# Side-chain replacements in a nanobody against a Leptomonas DUF306 protein

The target was a DUF306 domain-containing protein from Leptomonas.

Target sequence: MKMSILFDKYNVEEFDSAPFTEHATVVFTKGEIGMMGLHAKVANVMSGDLHDQNHVLKGLVISTMMYGTETQMELERALSHGCDSGMAYKLRGGKVTLTTDSHTIVLTPQ

Starting nanobody, numbered sequentially rather than by an antibody scheme: QVQLVESGGGLVQPGRSLRLSCAASGYSFSSLFMAWYRQAPGKQRELVASILDPSFISYADSVKGRFTISRDNGKNTVYLQMNSLKPEDTAVYYCNVFGRDYWGQGTQVTVSS

The predicted pose of the binder on its target:
């Protein structure tokens, strides 16, 4: 299924068309029917269950409460808000591009 | 829905080791983001370690290098190997799915001379 092609481990390569210089990991896992897990490690550990509706991922993300660099915190806010409001995804050449209402995040397989 | 039971706590001297176990029942265990937390008397519960798989693990700074989280998906079990224990590690230890707000009884670890 199209959702299942996302199940893999990724590094964050780009954020808003610029290289992301901090180490950040995003993992998509199989969840309940019609759902997947999103797990991220930036400064904080973040996790949520997402559903796919018309190639848009949406769901609530829960995070630890640690302070990171401004760059890390910006990515975390983009992921949290993007999951809440909806993130469109495109898969091309093994890379996943997540597009929110205000950000783009490019993920590359580990 | 997953059910979790912690075990393996006890009273030990500083510098010794303990291994905690968390037995899970339910489906999809291998996909769950599992964590160990602890709560000392009068303190807030804190995340100690988390594991999705061997390449997605995190530790609290206070336990890095001393504690090791692992899982055996064949046995639906998560472990916490605690080495070089210190009195400040004294707490009730809880296993949970990361972010879930329902808690078991936990297992008491007491590190004292």
């Amino acid at each position: 299924m199209k959702m299942s092609i996302l199940f893999d481990k990724y590094n964050v390569e780009e954020f808003d068309s610029a290289p992301f210089t901090e180490h950040a990991t995003v993992v998509f896992t199989k969840g309940e029917i019609g759902m997947m897990g999103l797990h991220a490690k930036v400064a904080n550990v973040m996790s949520g269950d997402l559903h796919d509706q018309n190639h848009v991922l949406k769901g609530l993300v829960i995070s630890t409460m640690m302070y990171g660099t401004e760059t890390q915190m910006e990515l975390e806010r983009a992921l949290s808000h993007g999951c809440d409001s909806g993130m469109a995804y495109k898969l091309r050449g093994g890379k996943v591009t997540l597009t929110t209402d205000s950000h783009t995040i490019v993920l590359t397989p580990q | 829905q997953v059910q979790l039971v912690e075990s393996g706590g006890g009273l030990v001297q500083p510098g010794r080791s303990l291994r905690l176990s968390c037995a899970a029942s339910g489906y999809s265990f291998s996909s769950l983001f599992m964590a160990w937390y602890r709560q000392a008397p009068g303190k807030q519960r804190e995340l100690v370690a988390s594991i999705l798989d061997p390449s997605f693990i995190s530790y609290a700074d206070s336990v890095k290098g001393r504690f090791t989280i692992s899982r055996d998906n064949g046995k639906n079990t998560v472990y916490l190997q605690m080495n070089s224990l210190k009195p400040e590690d004294t707490a009730v230890y809880y296993c949970n799915v990361f972010g879930r707000d329902y808690w078991g009884q936990g297992t008491q670890v007491t590190v004292s001379s």

All structures and binding outcomes here are computational predictions, not assay results.

## 1. F56→Y

In the starting design, the first baseline, binder F56 in CDR2 lay against target T25, V27, H39, A40 and K41. Taken on its own, F56→Y appeared to disfavor predicted binding strongly. The variant could not be placed reliably on the target, perhaps because the added hydroxyl did not fit this closely packed site.

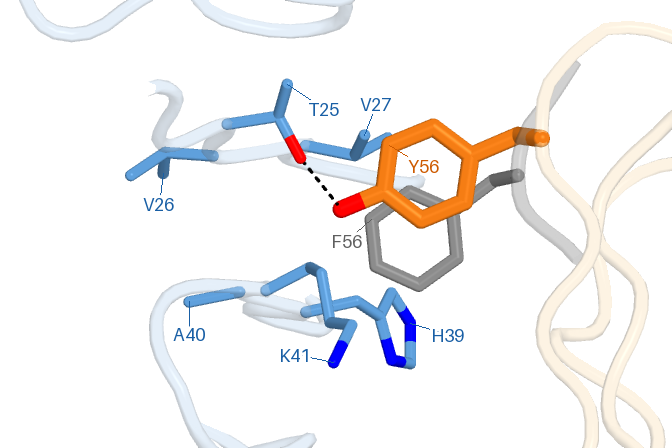
F56→Y near target T25, V27, H39, A40 and K41, with the old side chain gray, the new one orange and target residues blue. Throughout, dashed lines are the polar contacts of just the one model drawn; the text counts only contacts that most of the models share.

## 2. F98→Y

Binder F98 in CDR3 rested on target V45, S47 and T64. With F98→Y, the predicted affinity fell. No dependable pose emerged. Burying a hydroxyl without a partner costs energy, which may have applied here.

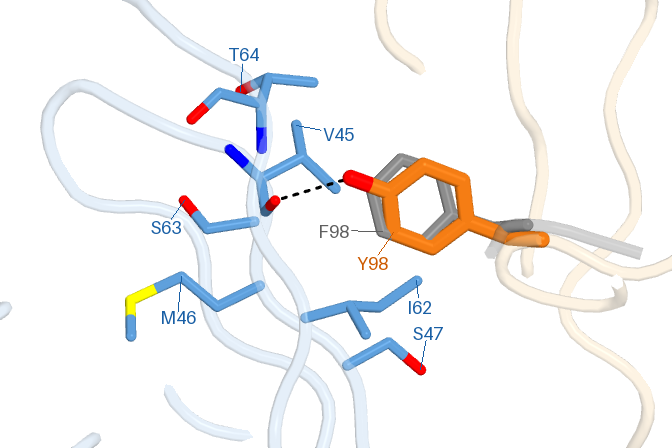
F98→Y beside target V45, S47, I62 and T64.

## 3. L52→F

Binder L52 in CDR2 contacted target V27, T29 and H39. L52→F made the nanobody bind far worse in the prediction. Its position on the target became uncertain, suggesting that hydrophobicity was not enough and the ring was too bulky.

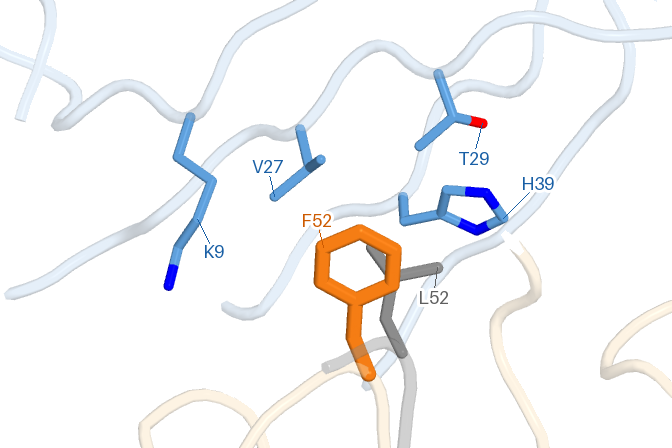
L52→F near target V27, T29 and H39.

## 4. F56→N + G99→V

Binder F56 covered the target patch around V27 and H39, while G99 in CDR3 grazed target I62. Per the model, F56→N + G99→V probably impaired recognition severely. No reliable complex was obtained. Either losing the aromatic ring or restricting a flexible glycine position could have been responsible.

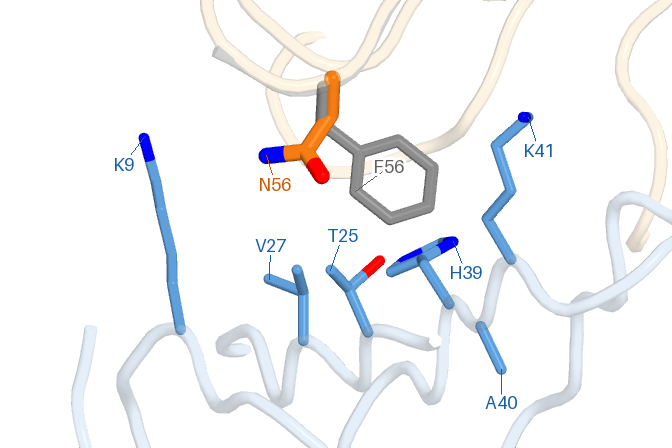
F56→N near target T25, V27, H39, A40 and K41.

## 5. F33→Y

Binder F33 in CDR1 sat against target H39, V45 and S47. Once the binder acquired F33→Y, the complex was predicted to be about as stable as before. Tyrosine kept the same partners, so there seemed to be room for its hydroxyl but no benefit from it. The baseline was unchanged.

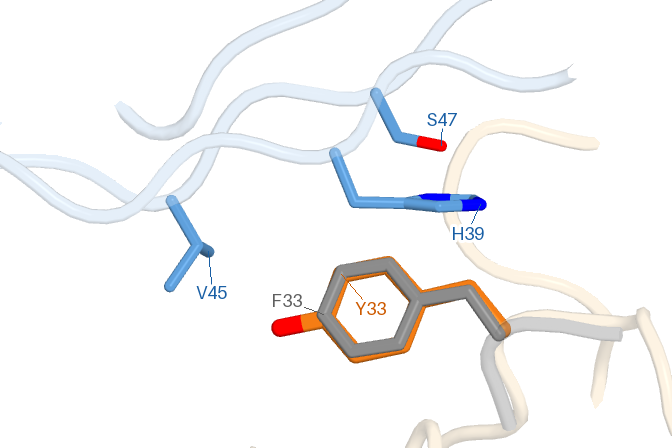
F33→Y beside target H39, V45 and S47.

## 6. I57→T

Binder I57 in CDR2 formed a backbone hydrogen bond to target K41. The replacement I57→T tended to improve predicted binding, and this variant became the baseline.

The backbone bond persisted, while binder L52 lost its contact with target T29. These contacts did not explain the gain, although a small polar side chain may suit a position facing away from the target.

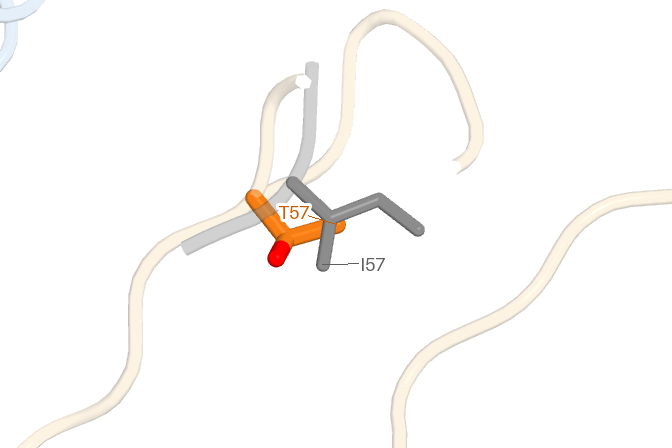
I57→T, with no target residue close enough to be drawn.

## 7. T57→E

Binder T57 now supplied the backbone bond to target K41. On its own, T57→E appeared to disfavor binding in the model. Glutamate kept that bond but made no salt bridge with the lysine. The contacts left the decline unexplained, but polarity alone evidently did not account for threonine's advantage.

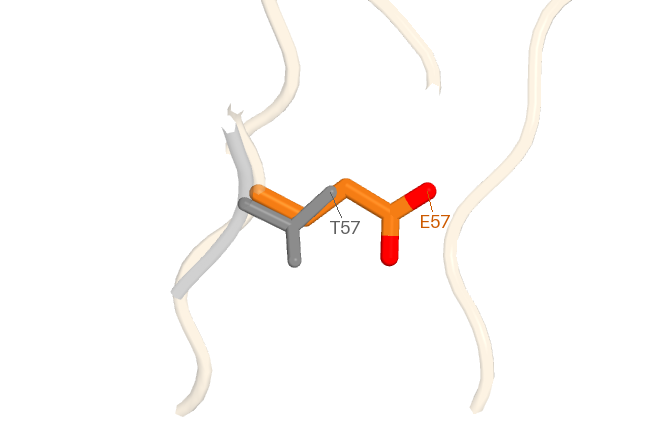
T57→E, with no target residue near enough to show.

## 8. L52→N + F56→Y

In the baseline, binder L52 touched target V27 and H39, and binder F56 spanned target T25, V27, H39, A40, K41 and V45. With L52→N + F56→Y, the computed affinity fell sharply. The pose was unresolved. Since F56→Y had already been very damaging alone, the effect of asparagine could not be judged.

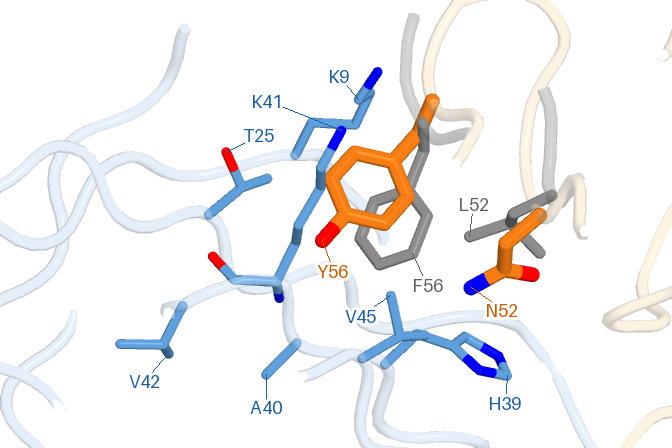
L52→N + F56→Y laid onto the earlier design's pose, near target T25, H39, A40, K41 and V45.

## 9. F98→L

Binder F98 lay against target S47, I62 and T64 in this baseline. F98→L made the nanobody a far worse predicted binder. No trustworthy pose remained. Together with the tyrosine result, this suggested that the broad, nonpolar ring of phenylalanine fitted best in these surroundings.

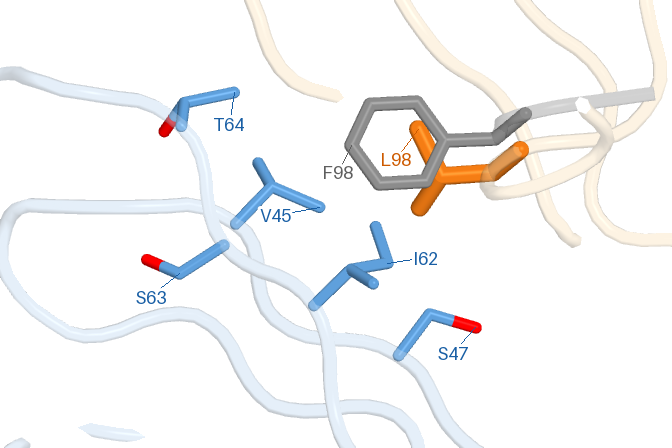
F98→L near target V45, S47, I62 and T64.

## 10. S55→E

Binder S55 in CDR2 was hydrogen-bonded to target K9. According to the model, S55→E probably impaired recognition of the target. Glutamate only brushed K9 despite their opposite charges. Its longer side chain may have overshot the position that the serine hydroxyl occupied.

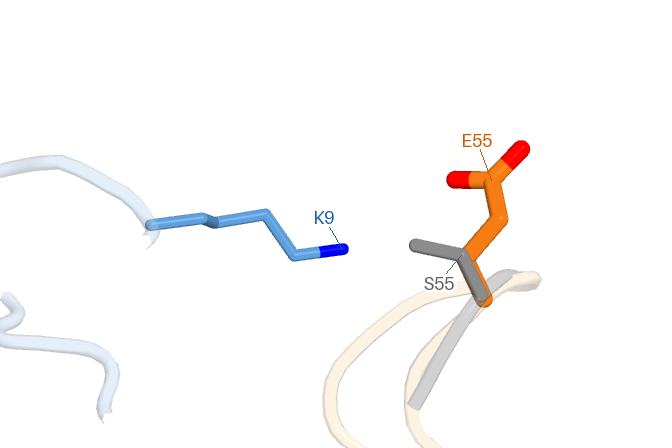
S55→E beside target K9.

## 11. F33→L + F98→L

Binder F33 contacted target H39, V45 and S47, and binder F98 contacted target S47, I62 and T64. With F33→L + F98→L, the complex was expected to be about as stable as the baseline, which was retained.

L33 kept the same partners, whereas L98 met target V45. Binder Y27 gained contact with target E32, and binder L47 with target T64. The large penalty of F98→L alone was therefore offset by L33, possibly through a shift in how the nanobody sat.

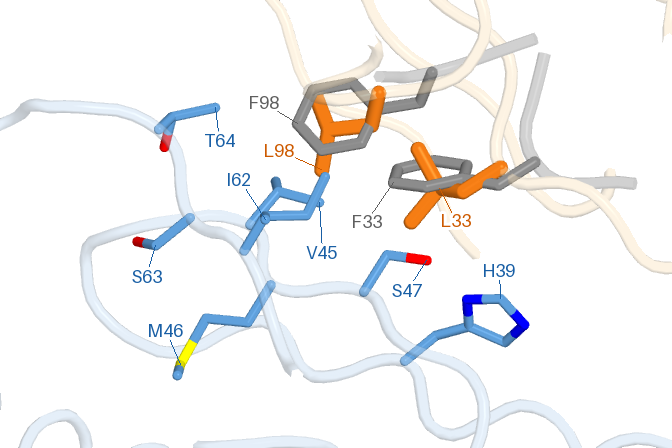
F33→L + F98→L near target H39, V45, S47, I62 and T64.

## 12. S31→T + S55→G

Binder S31 in CDR1 lightly touched target T29, K30 and H39, while binder S55 hydrogen-bonded to target K9. The pair S31→T + S55→G tended to worsen predicted binding. T31 kept the same faint contacts, but G55 had no lasting partner. The missing hydrogen bond was a plausible cause, although neither replacement was tested separately.

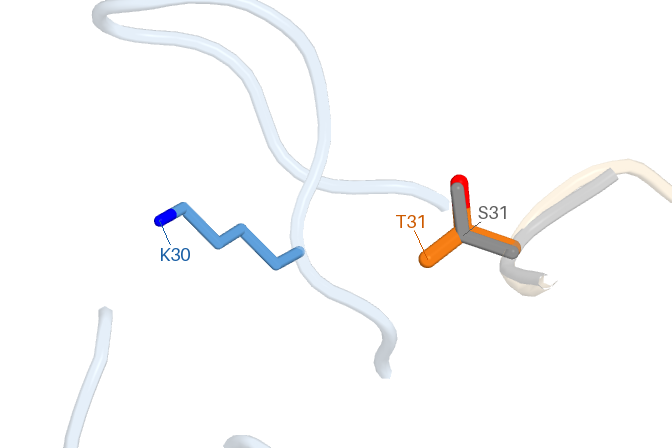
S31→T near target K30.

## 13. D53→I

Binder D53 in CDR2 formed a salt bridge with target K9. By itself, D53→I appeared to disfavor computed binding strongly. Isoleucine still leaned against the lysine but could not pair with its charge. Nonpolar contact was apparently a poor substitute for the salt bridge.

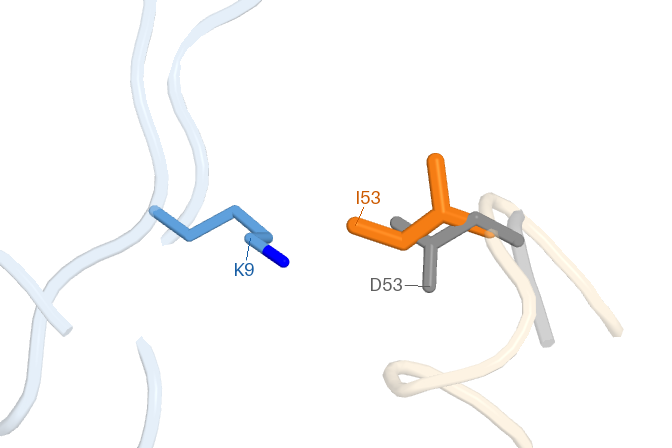
D53→I beside target K9.

## 14. L52→P

Binder L52 rested between target V27 and H39. With L52→P, the predicted affinity dropped steeply. The model found no convincing placement. Proline has less reach than leucine and constrains the backbone, so it may have both removed packing and distorted CDR2.

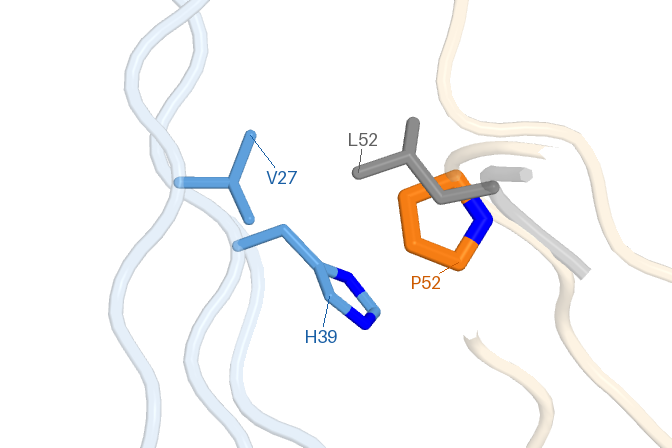
L52→P near target V27 and H39.

## 15. F33→L

Binder F33 still lay against target H39, V45 and S47. F33→L, this time with F98 in place, made the nanobody bind better in the prediction. It joined T57 in the new baseline.

Leucine touched the same residues only lightly, so added contact did not explain the gain. Since tyrosine had been neutral, a smaller side chain may have let the neighboring residues settle more comfortably.

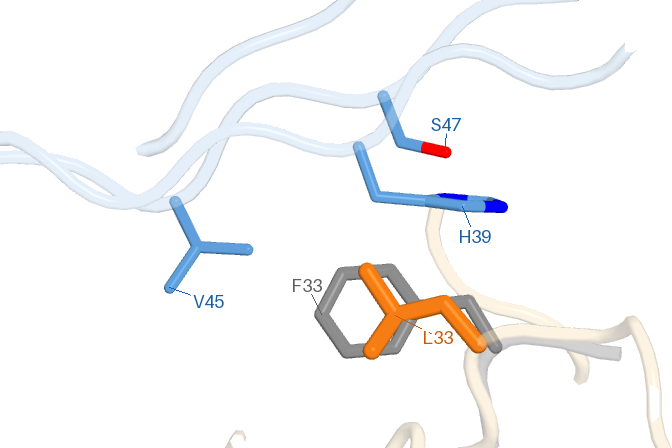
F33→L beside target H39, V45 and S47.

## 16. L52→H

Binder L52 continued to contact target V27 and H39. Per the model, L52→H probably caused a large loss of recognition. The binding geometry was again uncertain. With phenylalanine and proline also disfavored, the site seemed to require leucine's particular size and nonpolar shape.

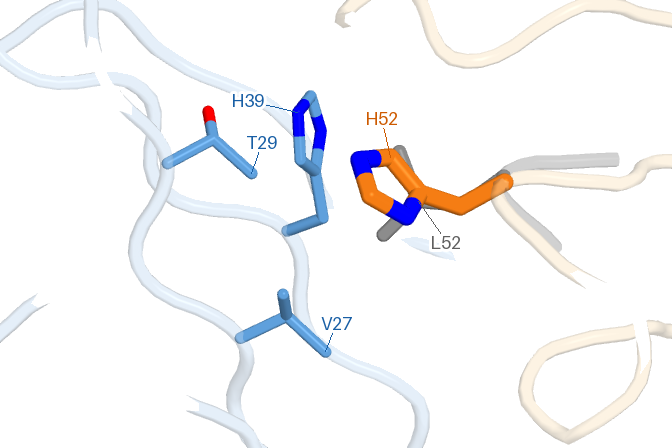
L52→H near target V27, T29 and H39.

## 17. S55→V + S58→G

Binder S55 hydrogen-bonded to target K9, and S58, also in CDR2, skimmed target V45. After the binder acquired S55→V + S58→G, the complex was predicted to be far less stable. No pose could be assigned with confidence. Valine cannot reproduce the serine's hydrogen bond, and glycine may have loosened the loop, but the two effects were not separable.

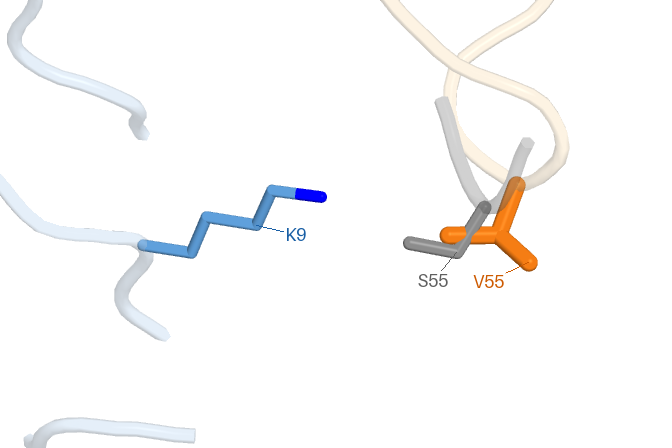
S55→V beside target K9.

## 18. Y27→D + S50→I

Binder Y27 in CDR1 had no persistent target contact, and S50 in CDR2 only grazed target V45. The combination Y27→D + S50→I tended to improve predicted binding, and both replacements entered the baseline.

D27 likewise had no steady partner, while I50 and binder F56 both gained contact with target V45. Better nonpolar coverage of this valine was a reasonable explanation, but a contribution from D27 could not be excluded.

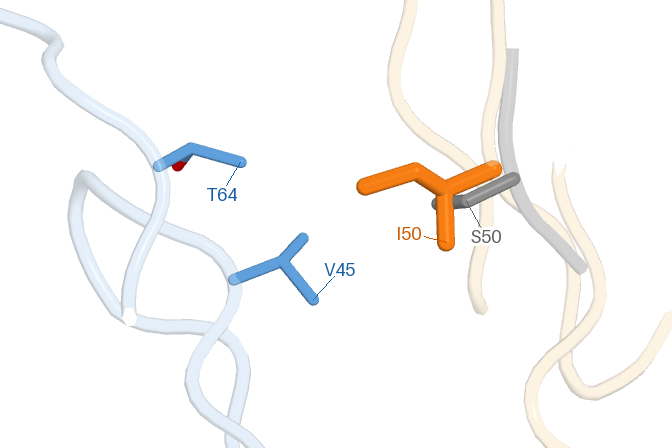
S50→I near target V45 and T64.

## The final design and what the target favors

The best design carried Y27→D + F33→L + S50→I + I57→T. It had a confidently modelled interface and was predicted to bind far better than the starting nanobody.

Final sequence: QVQLVESGGGLVQPGRSLRLSCAASGDSFSSLLMAWYRQAPGKQRELVAIILDPSFTSYADSVKGRFTISRDNGKNTVYLQMNSLKPEDTAVYYCNVFGRDYWGQGTQVTVSS

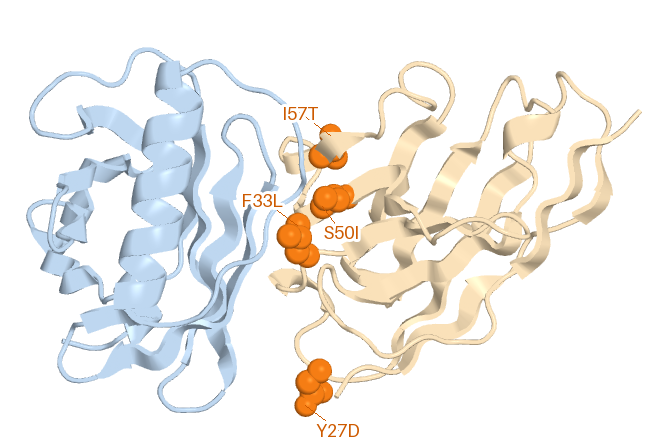
The final complex, with the target pale blue, the binder pale orange and side chains that differ from the start as orange spheres.

The predictions favored a closely fitted nonpolar surface against the target's strands, supplied mainly by CDR2. Binder L52 met target V27 and H39, and binder F56 stretched across the strand surface from target T25 and V27 to H39, A40, K41 and V45. Binder F98 reached target S47 and the loop residues I62 and T64. Around this core, the model preferred leucine to an aromatic ring at binder position 33, against target H39. It also favored isoleucine at position 50, against target V45, though only as tested alongside D27.

At target K9, the predictions favored an acidic side chain at binder position 53 and a short hydrogen-bonding serine at 55. Binder position 57 held target K41 through its backbone, and threonine did better there than isoleucine or glutamate.

The changes to avoid, according to these predictions, were rings at binder position 52, tyrosine at 56 or 98, leucine at 98 without the accompanying L33, and loss of the salt bridge or hydrogen bond to target K9.